# Tuning a Nanobody Against a Copper Chaperone: A Worked Example

The target is the copper chaperone PCu(A)C from Thermodesulfobacteriota, possibly shown here as a single domain of a longer protein. The binder is a nanobody, a single antibody domain that grips mainly through three loops, CDR1, CDR2 and CDR3.

Target sequence: MKKTILPLILFFALARFSYAEDSIVISDAWVREVPPGTSVSAVYMTIENKGKYDDKLISMSSDVAESTELHMSKVDENGVATMEMIKILDLPRGEAVEFKPGGMHIMLIGLKESLVGKDSVKLNLKFEKSEVVEVKAPVKSTKNSGSGHHH

Starting nanobody sequence: QVQLVESGGGLVQPGGSLRLSCAASGFTFSDYSMGWFRQDPGKEREFVAALIWVDDFPAYADSVKGRFTISRDNAKNTLYLQMNNPKPEDTAVYYCARLPRYSWDTRPSGIDYWGQGTQVTVSS

Residues are numbered sequentially along each chain as shown, not by an antibody scheme. Structures and binding effects alike were computed with a model, and nothing here was measured.

In the starting model, the nanobody covered a patch of target strands and the loops beside them. From CDR1, S30 and D31 met the target's P35, T38 and S39. From CDR2, W53 lay against A42, M83, H105 and M107, while V54, D55 and F57 covered the stretch from R32 and V40 to P101 and G102. From CDR3, R101 hydrogen-bonded to S39, Y102 packed against V40 and M107, W104 against T82 and M83, and T106 paired with A81. The patch is thus largely nonpolar, with R32 as a positive charge and polar groups around S39 and Y44.

Each step below altered the running best, the strongest predicted design up to that point.

## 1. D56->Y/A59->F/R101->E

What happened to predicted binding with D56->Y/A59->F/R101->E was that it went down, so the starting design remained the running best. D56 and A59 sit in CDR2 and R101 in CDR3. Before the change, D56 only grazed the target's R32, A59 had no lasting contact, and R101 hydrogen-bonded to S39. The model found no reliable pose for the variant, so its new contacts cannot be described. Reversing the charge at 101 may have cost the bond to S39, but the three substitutions came together and their shares cannot be separated.

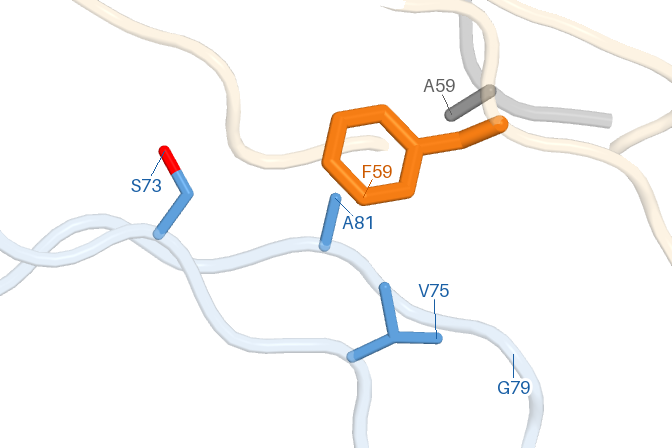
Close-up of A59->F, with the old side chain in gray, the new one in orange, and target residues S73, V75, G79 and A81 in blue. In every panel, a dashed line is a polar contact in that particular model; the text counts only contacts that most of the models share.

## 2. F57->N

The F57->N variant, a single substitution in CDR2, was predicted to show weaker binding than the running best, which therefore stood. F57 had packed its aromatic ring against the target's G102. No dependable pose emerged for N57, so what replaced that contact is unknown. A plausible reason for the drop is that asparagine, smaller and polar, offers less nonpolar surface to this loop.

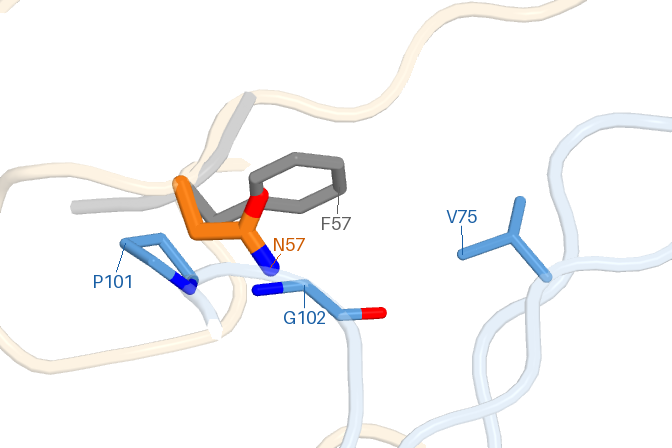
Close-up of F57->N, with the variant laid onto the earlier design's pose, near target residues V75, P101 and G102.

## 3. V54->Y

For this binder, V54->Y was predicted to hinder binding, and the running best was kept. V54, in the middle of CDR2, packed against the target's V40 and S41, while its backbone hydrogen-bonded to R32. The model could not place the tyrosine variant with confidence. Tyrosine is much bulkier than valine, and the likely difficulty is fitting that bulk where a compact side chain had been.

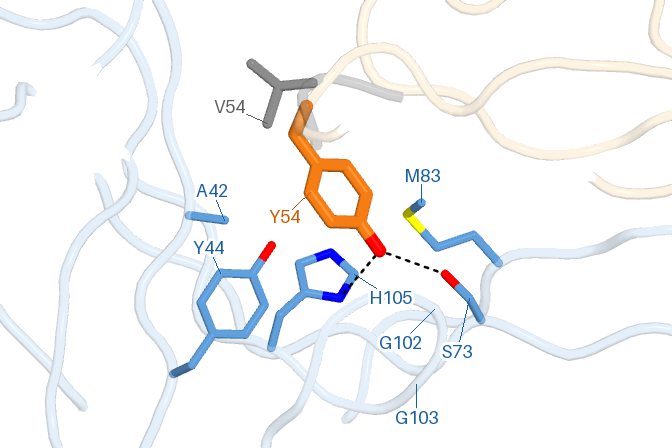
Close-up of V54->Y, with target residues A42, Y44, S73, M83, G102, G103 and H105.

## 4. W53->I/D55->H/R101->L

With W53->I/D55->H/R101->L, the binder might well bind the target less avidly, according to the model, and the running best did not change. W53 had packed broadly over the target's A42, M83, H105 and M107. D55 hydrogen-bonded to Y44, packed on R32 and P101, and bonded to R32 through its backbone. R101 held S39. No trustworthy pose was available for the variant. The set gave up an aromatic ring, a negative charge and a positive charge at once, any of which could have mattered, and the result does not say which did.

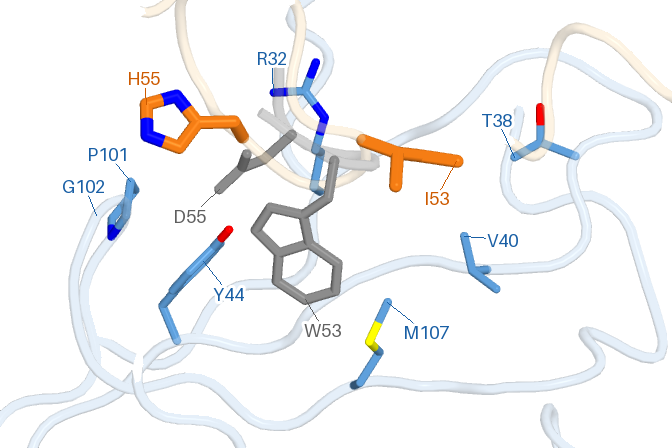
Close-up of W53->I and D55->H, with target residues R32, T38, V40, Y44, P101, G102 and M107.

## 5. D31->Q

The modelled effect of D31->Q on binding was unfavorable, and the running best carried on unaltered. D31, in CDR1, packed on the target's S39 and hydrogen-bonded both to that residue and to its backbone. The predicted pose for Q31 was too uncertain to read. Glutamine can still form hydrogen bonds, but it is longer and uncharged, so the loss of aspartate's compact negative charge is a reasonable suspect.

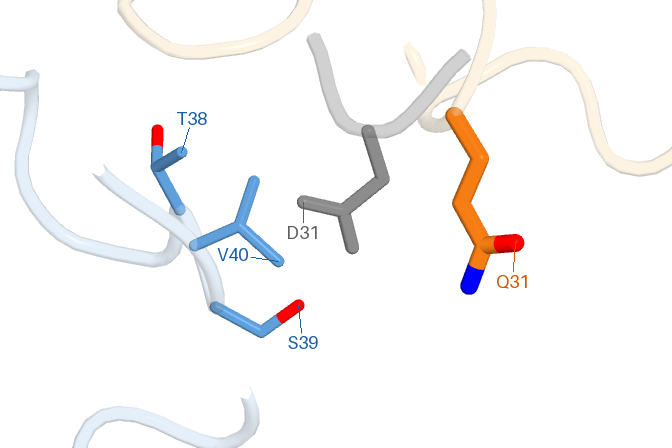
Close-up of D31->Q, with target residues T38, S39 and V40.

## 6. D55->Y

Next, D55->Y was tried in CDR2; binding to the target dropped, per the model, leaving the running best in place. D55 had hydrogen-bonded to the target's Y44 and packed on R32 and P101, with a further bond from its backbone to R32. Again, no pose for the variant could be relied on. Tyrosine removes a negative charge close to the positive R32, which may explain the decline.

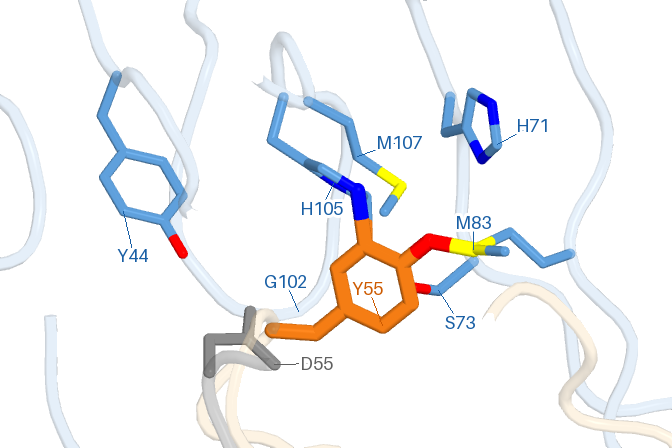
Close-up of D55->Y, with target residues Y44, H71, S73, M83, G102, H105 and M107.

## 7. I52->N/Y102->L/W104->Y

What happened to predicted binding with I52->N/Y102->L/W104->Y was that it went up, and this variant became the running best. The modelled pose shifted as well. I52, in CDR2, had made no lasting contact, whereas N52 packed on the target's M83. In CDR3, Y102 had touched V40 and M107, while L102 only brushed V40. Y104 kept W104's contacts with T82 and M83, added A81, and paired backbone to backbone with M83. V54, itself unchanged, now reached M83, H105 and M107 but left S41. The closer fit around M83 may underlie the gain, though no single substitution can claim it.

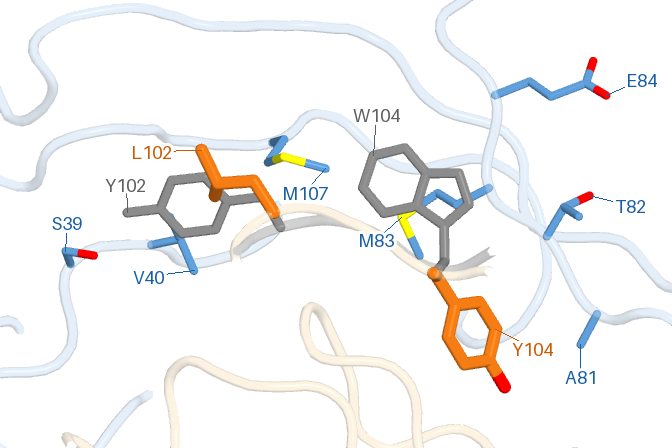
Close-up of Y102->L and W104->Y, with target residues S39, V40, A81, T82, M83, E84 and M107.

## 8. W53->Y

The W53->Y variant was predicted to show far stronger binding than the running best, and it took over that role. In the shifted pose, W53 in CDR2 had packed on the target's V40, M83 and M107. Y53 kept both methionines but let go of V40, which L102 now packed against, and D105 gained a contact with T82. One inference is that tyrosine, a smaller aromatic, still covers the methionines while leaving room for its neighbors. This substitution was made alone, so the predicted gain belongs to it.

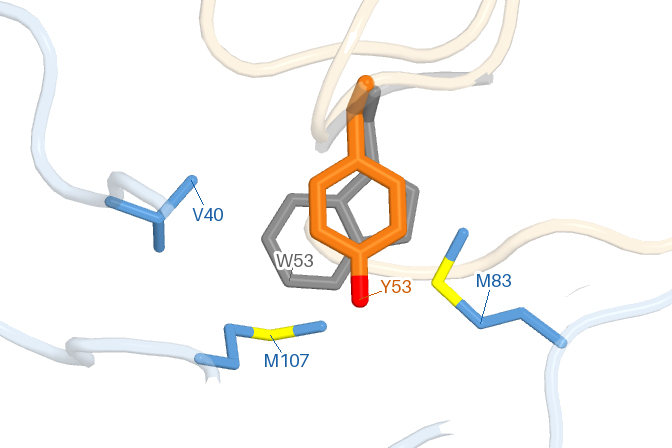
Close-up of W53->Y, with target residues V40, M83 and M107.

## 9. T28->A/S30->Y/Y104->W

For this binder, T28->A/S30->Y/Y104->W was predicted to hinder binding severely, and the running best was retained. In CDR1, T28 lost its faint touch on the target's G37, while Y30 packed on P35 and T38 where S30 had packed on P35 and bonded to T38. In CDR3, W104 kept every listed contact of Y104. Elsewhere, N52 exchanged its packing on M83 for a hydrogen bond to S73, D55 lost its bond to Y44, and D105 left T82. Those indirect losses may account for the fall, but the model does not show which substitution brought them about.

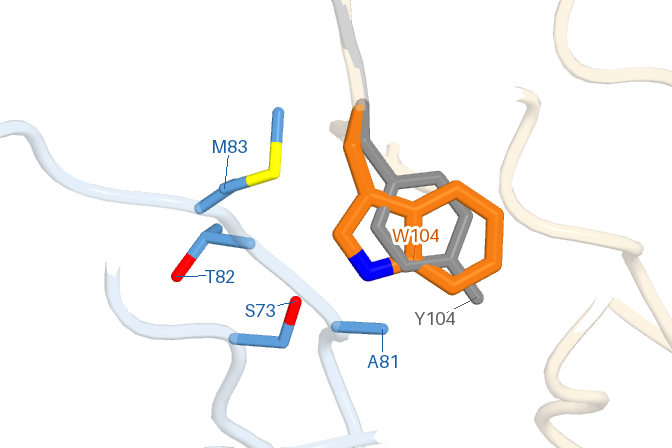
Close-up of Y104->W, with target residues S73, A81, T82 and M83.

## 10. D56->E

With D56->E, the binder might well bind the target less avidly, by the model's estimate, so the running best stayed. In that design D56, in CDR2, formed a salt bridge with the target's R32. E56 preserved the salt bridge and also packed on R32. Yet N52 again gave up M83 for a bond to S73, and D55 again lost Y44. Glutamate has the same charge but is longer, and accommodating that length may have disturbed its neighbors.

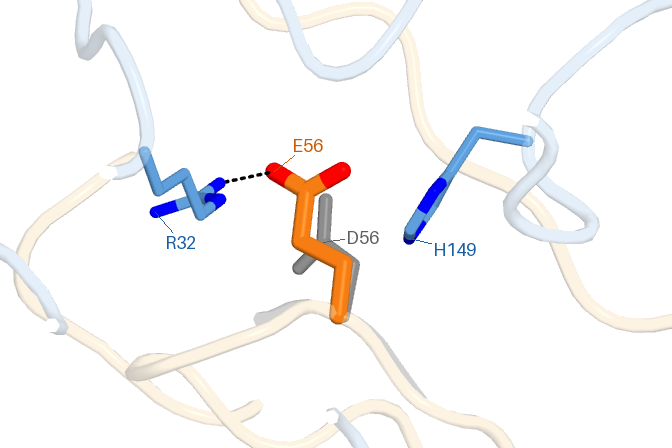
Close-up of D56->E, with target residues R32 and H149.

## 11. Y104->Q

The modelled effect of Y104->Q on binding was strongly unfavorable, and the running best was not replaced. Y104, in CDR3, had packed on the target's A81, T82 and M83 and paired with M83 through the backbone. Q104 kept only packing on M83. N52 lost M83, L102 lost V40 and D105 lost T82, while the framework residue F47 gained G79. Glutamine has no aromatic ring, and that is the likeliest source of the damage.

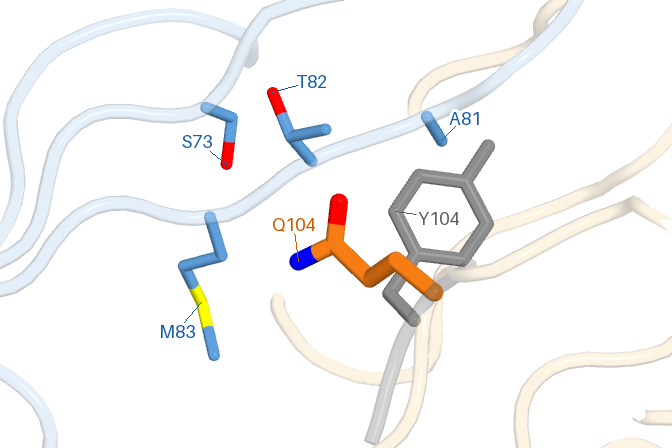
Close-up of Y104->Q, with target residues S73, A81, T82 and M83.

## 12. R107->K

Then R107->K was tried in CDR3; binding to the target dropped, per the model, and the running best held its place. R107 had packed on the target's V80, and K107 did the same. Both side chains are positively charged, and the listed contacts do not explain the decline.

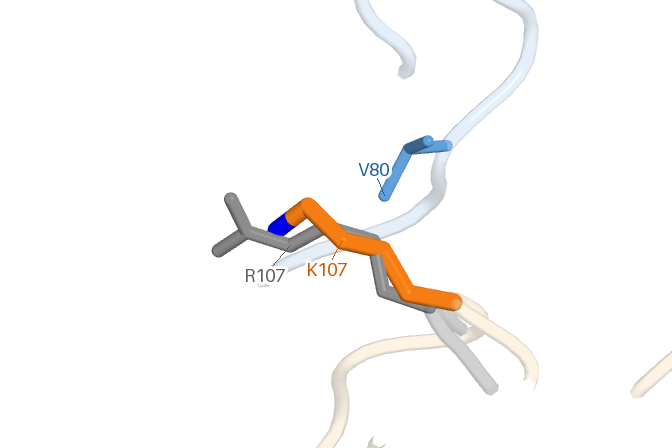
Close-up of R107->K, with target residue V80.

## 13. S30->Y

What happened to predicted binding with S30->Y was that it stayed about where it was, and the running best was left as it stood. S30, in CDR1, had packed on the target's P35 and hydrogen-bonded to T38. Y30 bonded to R32 instead and packed on R32, V34, P35 and T38. The larger side chain probably traded one set of contacts for another of similar value. The result also makes S30->Y, on its own, an unlikely cause of the steep fall in step 9.

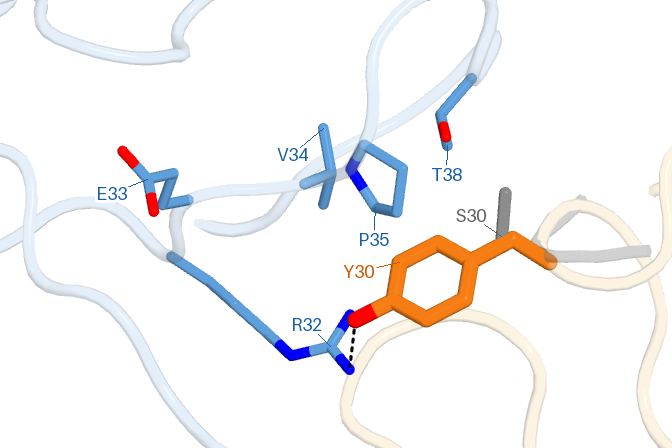
Close-up of S30->Y, with target residues R32, E33, V34, P35 and T38.

## 14. T28->I/N52->V/L102->V

The T28->I/N52->V/L102->V variant was predicted to show far weaker binding than the running best, which was kept. The modelled pose shifted. I28 only skimmed the target's G37 and T38. V52 left M83 for a glancing touch on A81, and V102 left V40, its backbone bonding to H71. Y53 and V54 also came away from M83, and V54 from H105. New contacts appeared, including a bond from Y53 to the backbone of V40, but they evidently did not compensate. Loss of the packing around M83 is a plausible reason, though the substitutions cannot be told apart.

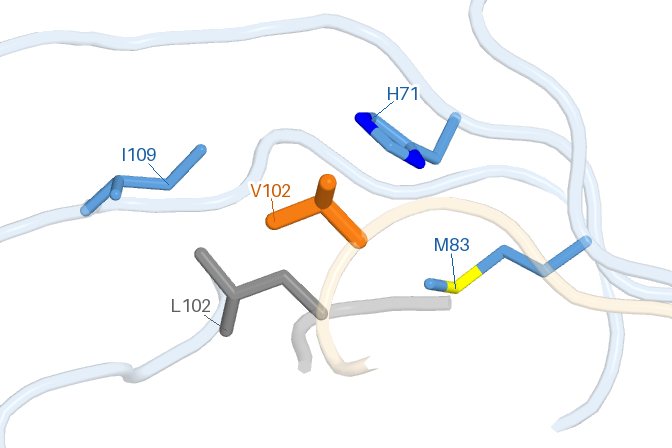
Close-up of L102->V, with the old binder laid onto the new pose, near target residues H71, M83 and I109.

## 15. F57->H/L102->M/Y104->F

For this binder, F57->H/L102->M/Y104->F was predicted to hinder binding, and the running best was unchanged. H57 kept F57's packing on the target's P101 and G102. M102 stayed on V40 and added I109. F104 repeated all of Y104's listed contacts. The contacts therefore do not explain the drop, and no one substitution can be singled out.

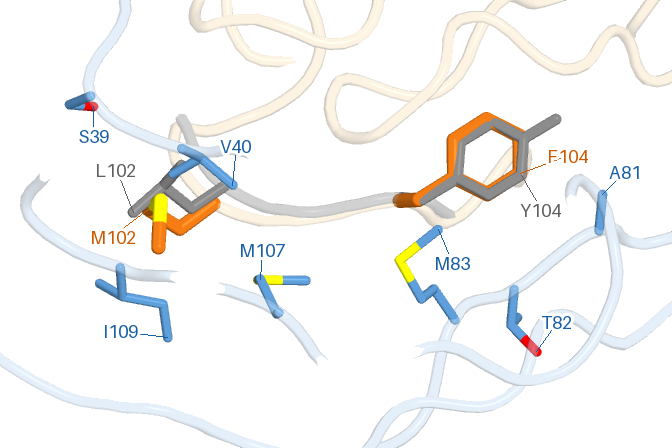
Close-up of L102->M and Y104->F, with target residues S39, V40, A81, T82, M83, M107 and I109.

## The final design

The best design overall was the one reached at step 8. It carries I52->N, W53->Y, Y102->L and W104->Y, and its predicted binding is far stronger than that of the starting nanobody.

Final nanobody sequence: QVQLVESGGGLVQPGGSLRLSCAASGFTFSDYSMGWFRQDPGKEREFVAALNYVDDFPAYADSVKGRFTISRDNAKNTLYLQMNNPKPEDTAVYYCARLPRLSYDTRPSGIDYWGQGTQVTVSS

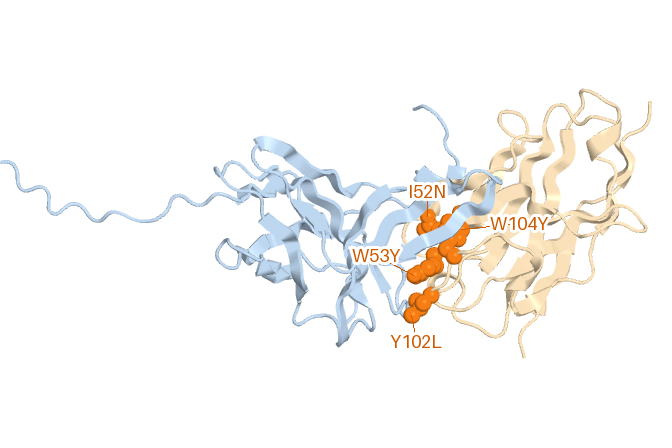
The whole final complex, with the target in pale blue, the binder in pale orange, and the side chains that differ from the start as orange spheres.

## What this target wants from a binder

The predictions favor a binder that settles closely around the target's M83, with V40, H105 and M107 alongside. Binder position 53 has the clearest lesson: tyrosine was predicted to be much better than tryptophan when exchanged alone. Position 104 also appears to need an aromatic. Glutamine there was sharply worse by itself, and tyrosine is the best choice so far, although tryptophan and phenylalanine were judged against it only in company. Position 54 favors compact valine over tyrosine.

Around these, the predictions favor acids in particular places. D31 serves the target's S39, D55 serves Y44, and D56 pairs with R32. Glutamine at 31, tyrosine at 55 and even glutamate at 56 each lowered predicted binding alone, so length seems to matter as well as charge. At 57, phenylalanine suits the P101 and G102 loop better than asparagine, and at 107 arginine is preferred to lysine for reasons the contacts leave open.

Other positions call for more caution. N52 and L102 belong to the best design, but their alternatives were tested only in groups, as were the replacements for R101. Position 30 accepts serine or tyrosine about equally. What the predictions advise against is bulk at 54, loss of the aromatic at 104, and loss of the acids facing S39, Y44 and R32. They also suggest that keeping a residue's own contacts is not enough if its neighbors lose theirs.